Student: The target is a cupin domain-containing protein from Halorubrum: MSDTDHAGPVVKRGEDVSYEPVDAAEGLSKGVLVDESDGAPTFAMRRFELAPGAAVPRHTNAVEHEQYVLAGEYVVGIGDEEHAVSAGDALLIPAGVEHWYRNAGDEAGAFICAVPNGDDAIELVE

The starting nanobody is: QVQLQESGGGVVGPGGSLRLACAFSGRTSDIIYLAWFRQTPGEERDFVAAITSYSDGTSYGDFVEGRFTITRDNAKNTVNLQMNFLKPEDTADYYCAAIVRRNIFRFETYWGQGTQVTVSS

The predicted pose of the binder on its target:
Amino acid sequence: MSDTDHAGPVVKRGEDVSYEPVDAAEGLSKGVLVDESDGAPTFAMRRFELAPGAAVPRHTNAVEHEQYVLAGEYVVGIGDEEHAVSAGDALLIPAGVEHWYRNAGDEAGAFICAVPNGDDAIELVE
Amino acid sequence: QVQLQESGGGVVGPGGSLRLACAFSGRTSDIIYLAWFRQTPGEERDFVAAITSYSDGTSYGDFVEGRFTITRDNAKNTVNLQMNFLKPEDTADYYCAAIVRRNIFRFETYWGQGTQVTVSS
Repeated sequence: MSDTDHAGPVVKRGEDVSYEPVDAAEGLSKGVLVDESDGAPTFAMRRFELAPGAAVPRHTNAVEHEQYVLAGEYVVGIGDEEHAVSAGDALLIPAGVEHWYRNAGDEAGAFICAVPNGDDAIELVE
Repeated sequence: QVQLQESGGGVVGPGGSLRLACAFSGRTSDIIYLAWFRQTPGEERDFVAAITSYSDGTSYGDFVEGRFTITRDNAKNTVNLQMNFLKPEDTADYYCAAIVRRNIFRFETYWGQGTQVTVSS
């Protein structure tokens, strides 16, 4: 009862995070770290994995995404620009801006993604 | 640690087909992706195909153009690459790989020894 009332502090262990494929994007898997179900009222934090050769198609989202690259080297298209990114880089994908990912290397990639609570649905372009 | 052994390479004429197989063993529960790569001497390794170990999510290199299919058989601990409509440009050493998540910052890749595919014109 009391342990389900409003969020207290939460620590989730990395080995306990479940990853699910993202249907709109082969080679992309999503792990929810903390979100509204844990009592986070403002934004969710997710970790994404990019398989070798992953190609996330061009799309937009209704909300902005802030990202931090944890592992790998891959390319992100944002609007009309392409950016090679690697571990330690940070990105802002503004709401409504077309973007895509390509991991052409032989290693997997990973990034943290923070997103405001609300509709973050992937809207494919084309 | 994961051990991988490729088989099925050989010589084939243009337009032909080959089926590569890769047997994997060891600590296989940690594998998140299984993949095929290829390499010609003096060139960088090229991505061919990948499949997630826990679902049927697949991805392919652009040059594949629908000609190859990656599949896995969890009962046999194998991952296979069906290659159709082979071209001379597909001539290469083909390597099987298993990717393991070590922690949130690090992946580790285990490689097979390779199997040669030669498409003679």

All structures and binding effects here are computed predictions, not experimental findings.

Numbering each chain sequentially, what does the binder mutation Y54->N in CDR2 do?

Tutor: Predicted affinity is about the same, so the starting design remains the running best. Tyrosine rests against target P21 and hydrogen-bonds to S29, while asparagine makes no lasting contact. Those interactions apparently add little.

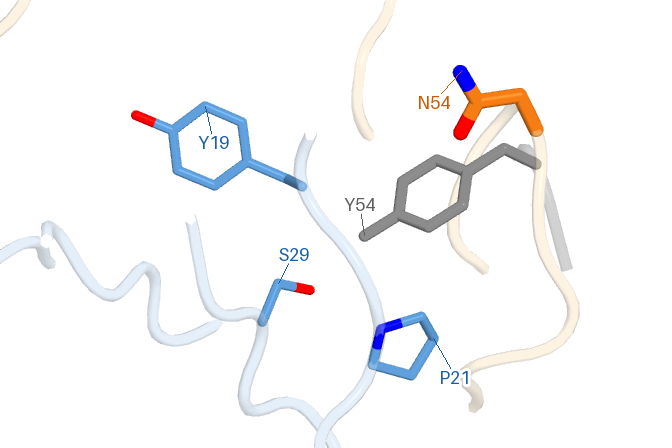
Y54->N beside target Y19, P21 and S29, with the old side chain gray, the new one orange and target residues blue. In every panel, a dashed line is a polar contact in that particular model; some don't hold up in repeat predictions, and the text doesn't count them.

Student: What about I32->Y in CDR1?

Tutor: This variant is expected to be a much weaker binder. Isoleucine only grazes target E49, and with tyrosine the nanobody has no reliable placement. The ring may be too bulky, but that faint contact doesn't explain the loss.

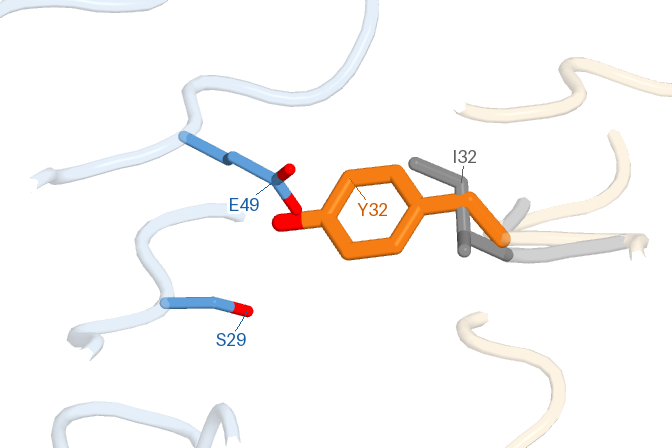
I32->Y overlaid on the earlier pose, near target S29 and E49.

Student: And F107->W in CDR3?

Tutor: Predicted affinity is far lower. Phenylalanine nestles among target E49, A71, A108, G109 and A110, mostly small residues that let a ring lie close. Tryptophan yields no convincing complex, perhaps because it outgrows that space.

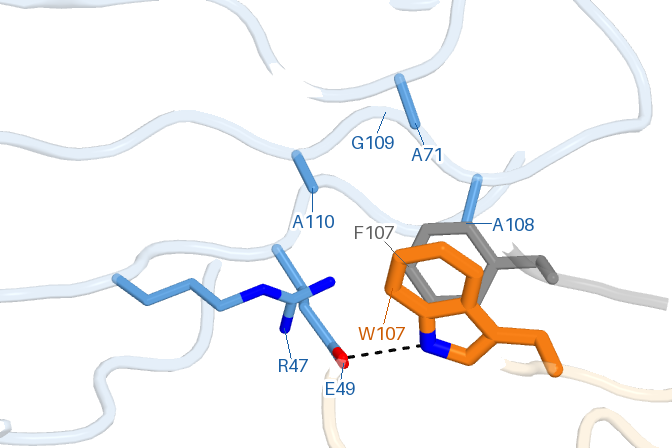
F107->W among target R47, E49, A71 and A108 to A110.

Student: How does F107->D fare?

Tutor: It is predicted to destabilize the complex greatly, leaving the binding geometry uncertain. Aspartate removes the ring and would put a negative charge near target E49, probably costing packing and adding repulsion.

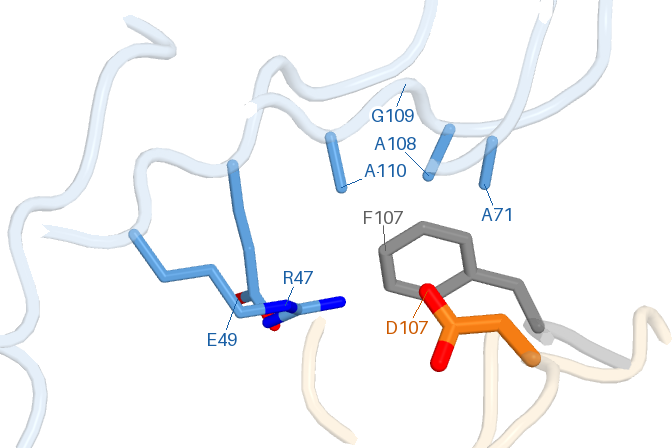
F107->D overlaid on the earlier pose, near target E49, A71 and A108.

Student: What happens with I99->L, also in CDR3?

Tutor: Predicted affinity is much lower. Isoleucine sits against target P52, whereas the leucine variant has no dependable pose. The two are equal in size and both hydrophobic, so the position of the branch may matter.

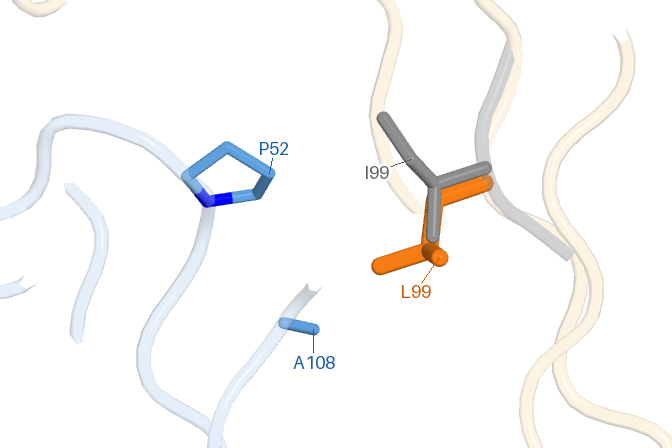
I99->L beside target P52 and A108.

Student: And A50->Y in CDR2?

Tutor: A weaker binder is expected. Alanine just brushes target P52, while tyrosine contacts target G27 and A51 and hydrogen-bonds to the G27 backbone. These added contacts don't explain the decline, though fitting the ring in may strain its surroundings.

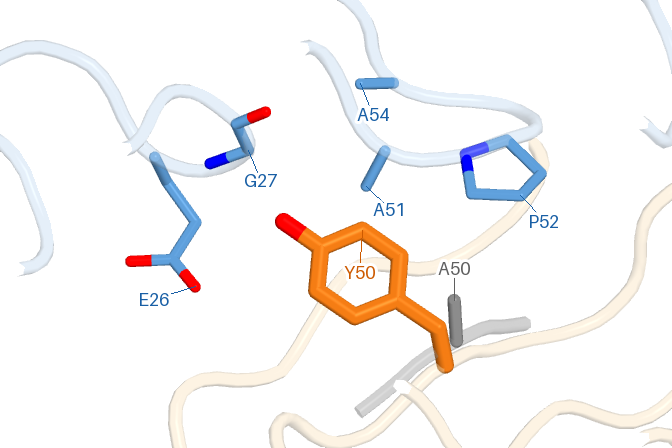
A50->Y near target G27, A51 and P52.

Student: What does Y33->R in CDR1 do?

Tutor: It is predicted to destabilize the complex severely. Tyrosine covers target A51 and A108, and arginine gives no trustworthy arrangement. Two alanines probably offer a ring a good nonpolar surface but do little to offset burying a charge.

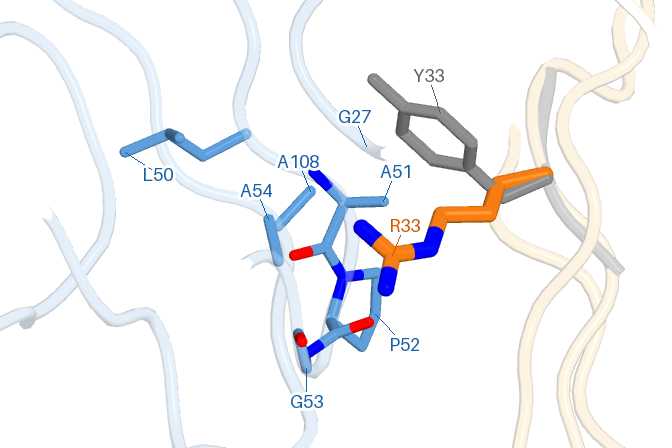
Y33->R overlaid on the earlier pose, near target A51, P52 and A108.

Student: And the opposite charge, Y33->E?

Tutor: Predicted affinity is again far lower, with no clear binding mode. Since both charges fare badly, the likely common cause is losing an uncharged ring against those target alanines.

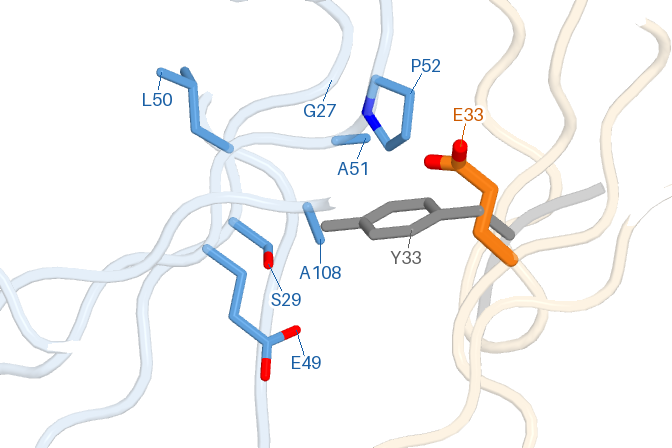
Y33->E near target E49, A51, P52 and A108.

Student: What about R101->H in CDR3?

Tutor: That is expected to be a much weaker binder. Arginine leans on target Y19 and forms a salt bridge with E49, despite the target's positive R47 nearby. The histidine variant cannot be placed reliably. Shorter and mostly neutral, histidine probably cannot keep the bridge.

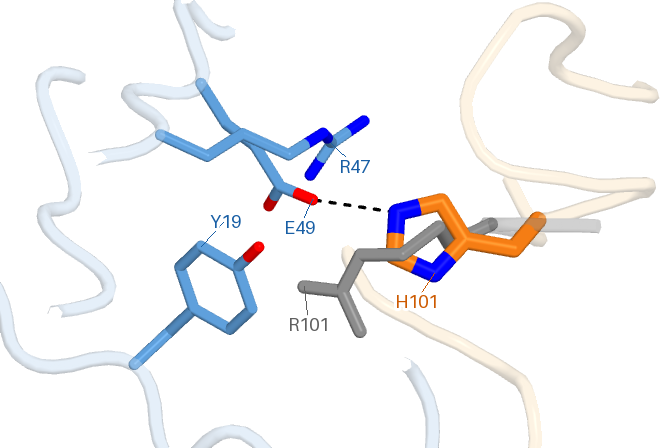
R101->H beside target Y19, R47 and E49.

Student: How does Y54->H compare with the running best?

Tutor: Predicted affinity is essentially unchanged. Like asparagine, histidine gives up the contacts with target P21 and S29 and forms no steady replacement, again suggesting a tolerant position.

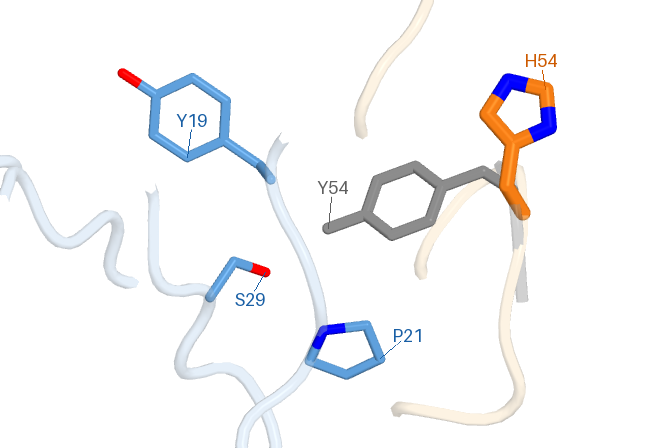
Y54->H near target Y19, P21 and S29.

Student: And F107->K?

Tutor: It is predicted to destabilize the complex strongly. Lysine could in principle pair with target E49, yet no credible pose emerges. A flexible, charged chain seems a poor substitute for a flat ring on this alanine-rich patch.

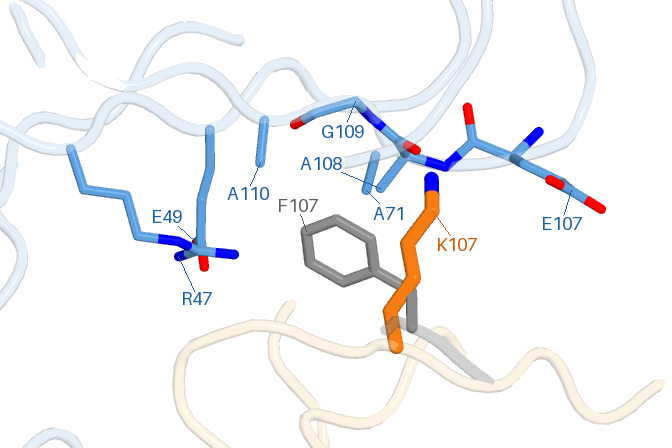
F107->K overlaid on the earlier pose, near target E49, A71 and A108.

Student: What if Y54->I and F107->Y come together?

Tutor: Predicted affinity is lower, so the starting design is still the running best. Binder I54 only skims target Y19. Binder Y107 gains hydrogen bonds to target R47 and E49 but loses contact with G109, and binder R101 comes away from target Y19. Burying the hydroxyl may cost more than its bonds return, but neither mutation is isolated here.

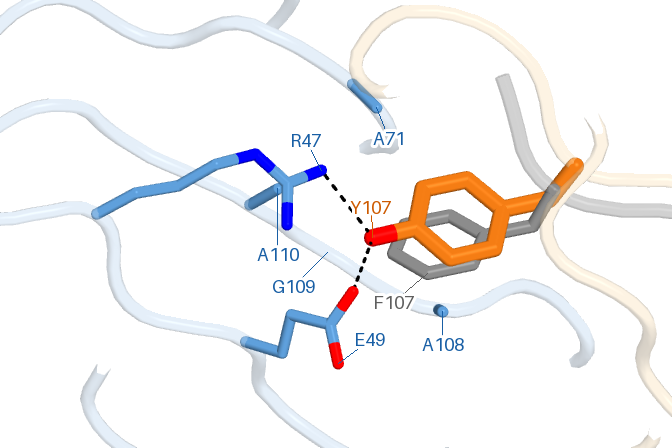
F107->Y among target R47, E49, A71 and A108 to A110.

Student: What does S59->N in CDR2 do?

Tutor: Predicted affinity is higher, and this variant becomes the running best. Serine hardly reaches target E26, P52, G53 and A54. Asparagine presses against E26 and hydrogen-bonds to the backbone of P52 and G53, so its longer amide side chain plausibly spans a gap that serine leaves open.

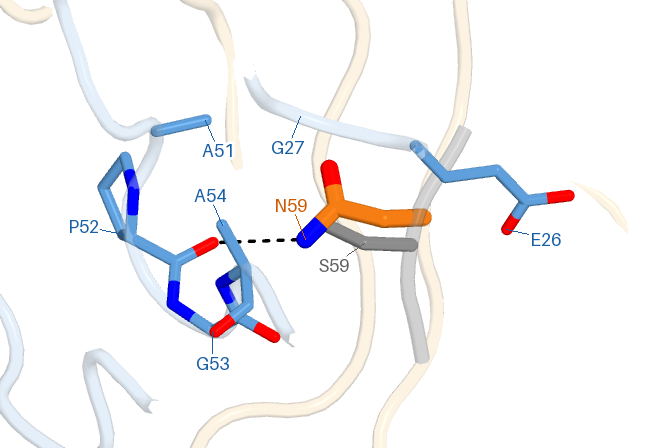
S59->N beside target E26, P52, G53 and A54.

Student: On that background, what about S55->K in CDR2 with I104->F in CDR3?

Tutor: The pair is predicted to stabilize the complex, and both are carried forward. Lysine keeps serine's contact with target P21 and adds packing and a salt bridge with E20. Phenylalanine retains isoleucine's packing and backbone hydrogen bond with target R47 while also reaching G14.

Elsewhere, binder N59 gains contact with target G27 but loses its bond to G53, binder R45 loses its salt bridge to target D106, and binder R101 leaves target Y19. The new charge pair, the larger hydrophobic surface or both may outweigh those losses.

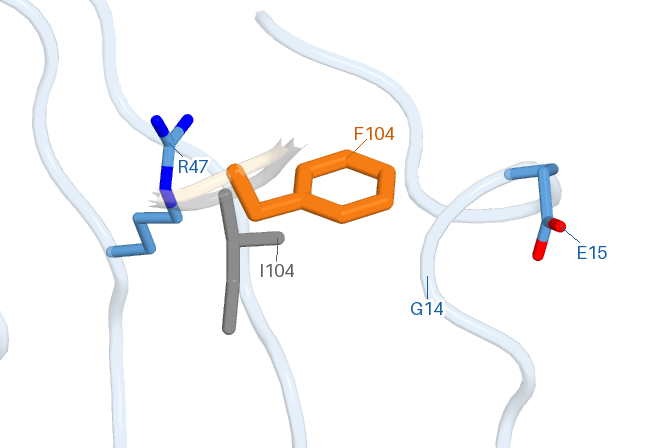
I104->F beside target G14, E15 and R47.

Student: And I99->V together with R101->L?

Tutor: This variant is expected to be a far weaker binder than the running best, and its placement is unresolved. Valine shortens the side chain that meets target P52, and leucine cannot form the salt bridge to target E49. Either or both could be responsible.

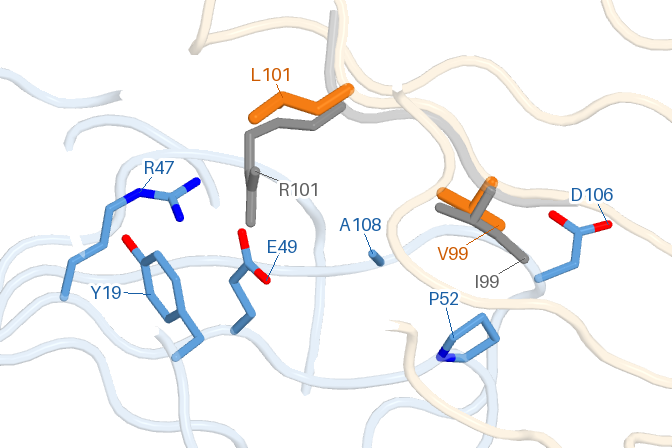
I99->V and R101->L overlaid on the earlier pose, near target R47, E49 and P52.

Student: How does T109->Y in CDR3 fare?

Tutor: Predicted affinity is much lower. Threonine hydrogen-bonds to target E107 and the D106 backbone, while tyrosine bonds to the target's A108 backbone instead. CDR2 contacts change too: binder Y54 trades target Y19 for P21 and S29, and binder T58 gains a backbone hydrogen bond to target E26. Binder K55 loses its bridge to target E20, and binder N59 its contact with target G27. The large ring may be shifting the whole nanobody.

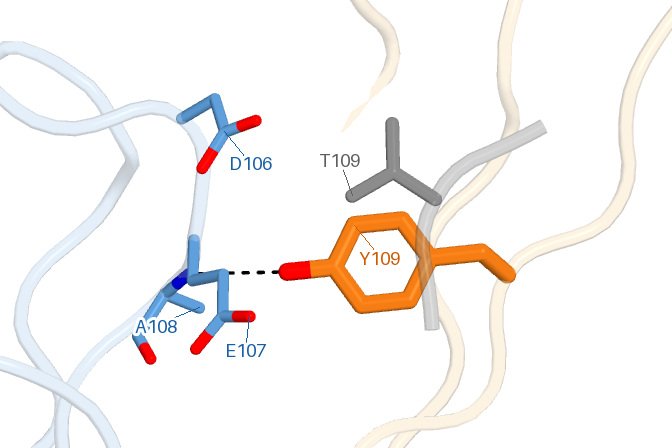
T109->Y beside target D106, E107 and A108.

Student: What about T52->M in CDR2?

Tutor: A stronger binder is expected, making this the running best. Threonine scarcely meets target P21 and S29, whereas methionine settles against both, although binder Y54 loses contact with target Y19. The longer, flexible chain probably fills space that threonine leaves empty.

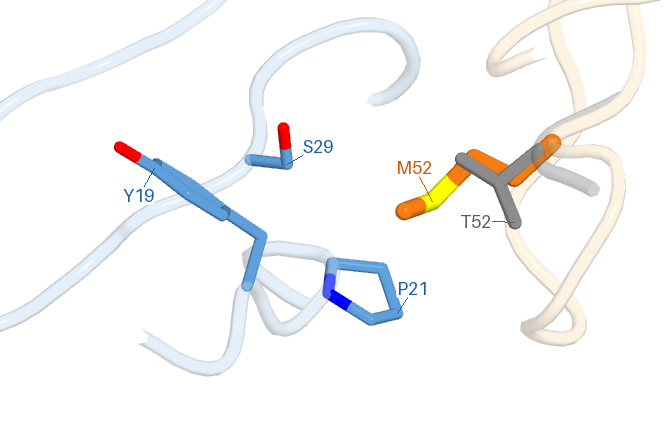
T52->M beside target Y19, P21 and S29.

Student: Which design is best overall?

Tutor: The one carrying T52->M, S55->K, S59->N and I104->F. Its predicted affinity is far higher than the starting design's, and its interface is confidently modelled, with the salt bridge from binder R45 to target D106 present again.

Its sequence is: QVQLQESGGGVVGPGGSLRLACAFSGRTSDIIYLAWFRQTPGEERDFVAAIMSYKDGTNYGDFVEGRFTITRDNAKNTVNLQMNFLKPEDTADYYCAAIVRRNFFRFETYWGQGTQVTVSS

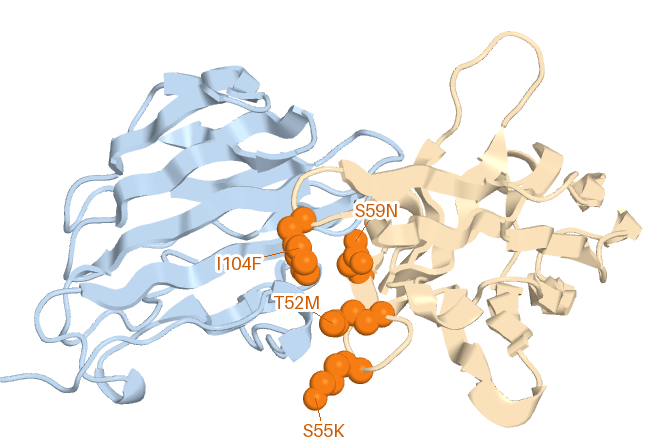
The final complex, with the target pale blue, the binder pale orange and side chains that differ from the start as orange spheres.

Student: So what does this target want from a binder?

Tutor: The predictions favor keeping a closely fitted core on the binder: aromatic Y33 over target A51, P52 and A108, branched I99 against target P52, and F107's plain ring on the patch around target A71 and A108 to A110. They also favor positive R101 paired with target E49, and small, polar T109 bonding to the target's D106 backbone. Binder F37, R45, F47, F105 and W111 contact the target too, but no variant probes them.

Predicted gains come from extending the binder's reach around that core: methionine at 52 for target P21 and S29, an amide at 59 for the target's P52 backbone, and, as a pair, lysine at 55 for target E20 with phenylalanine at 104 for target G14 and R47. Binder position 54 tolerates asparagine or histidine.

The predictions disfavor charge at binder positions 33 or 107, tryptophan at 107, leucine at 99, histidine at 101, and tyrosine at 32, 50 or 109, even where it makes new contacts.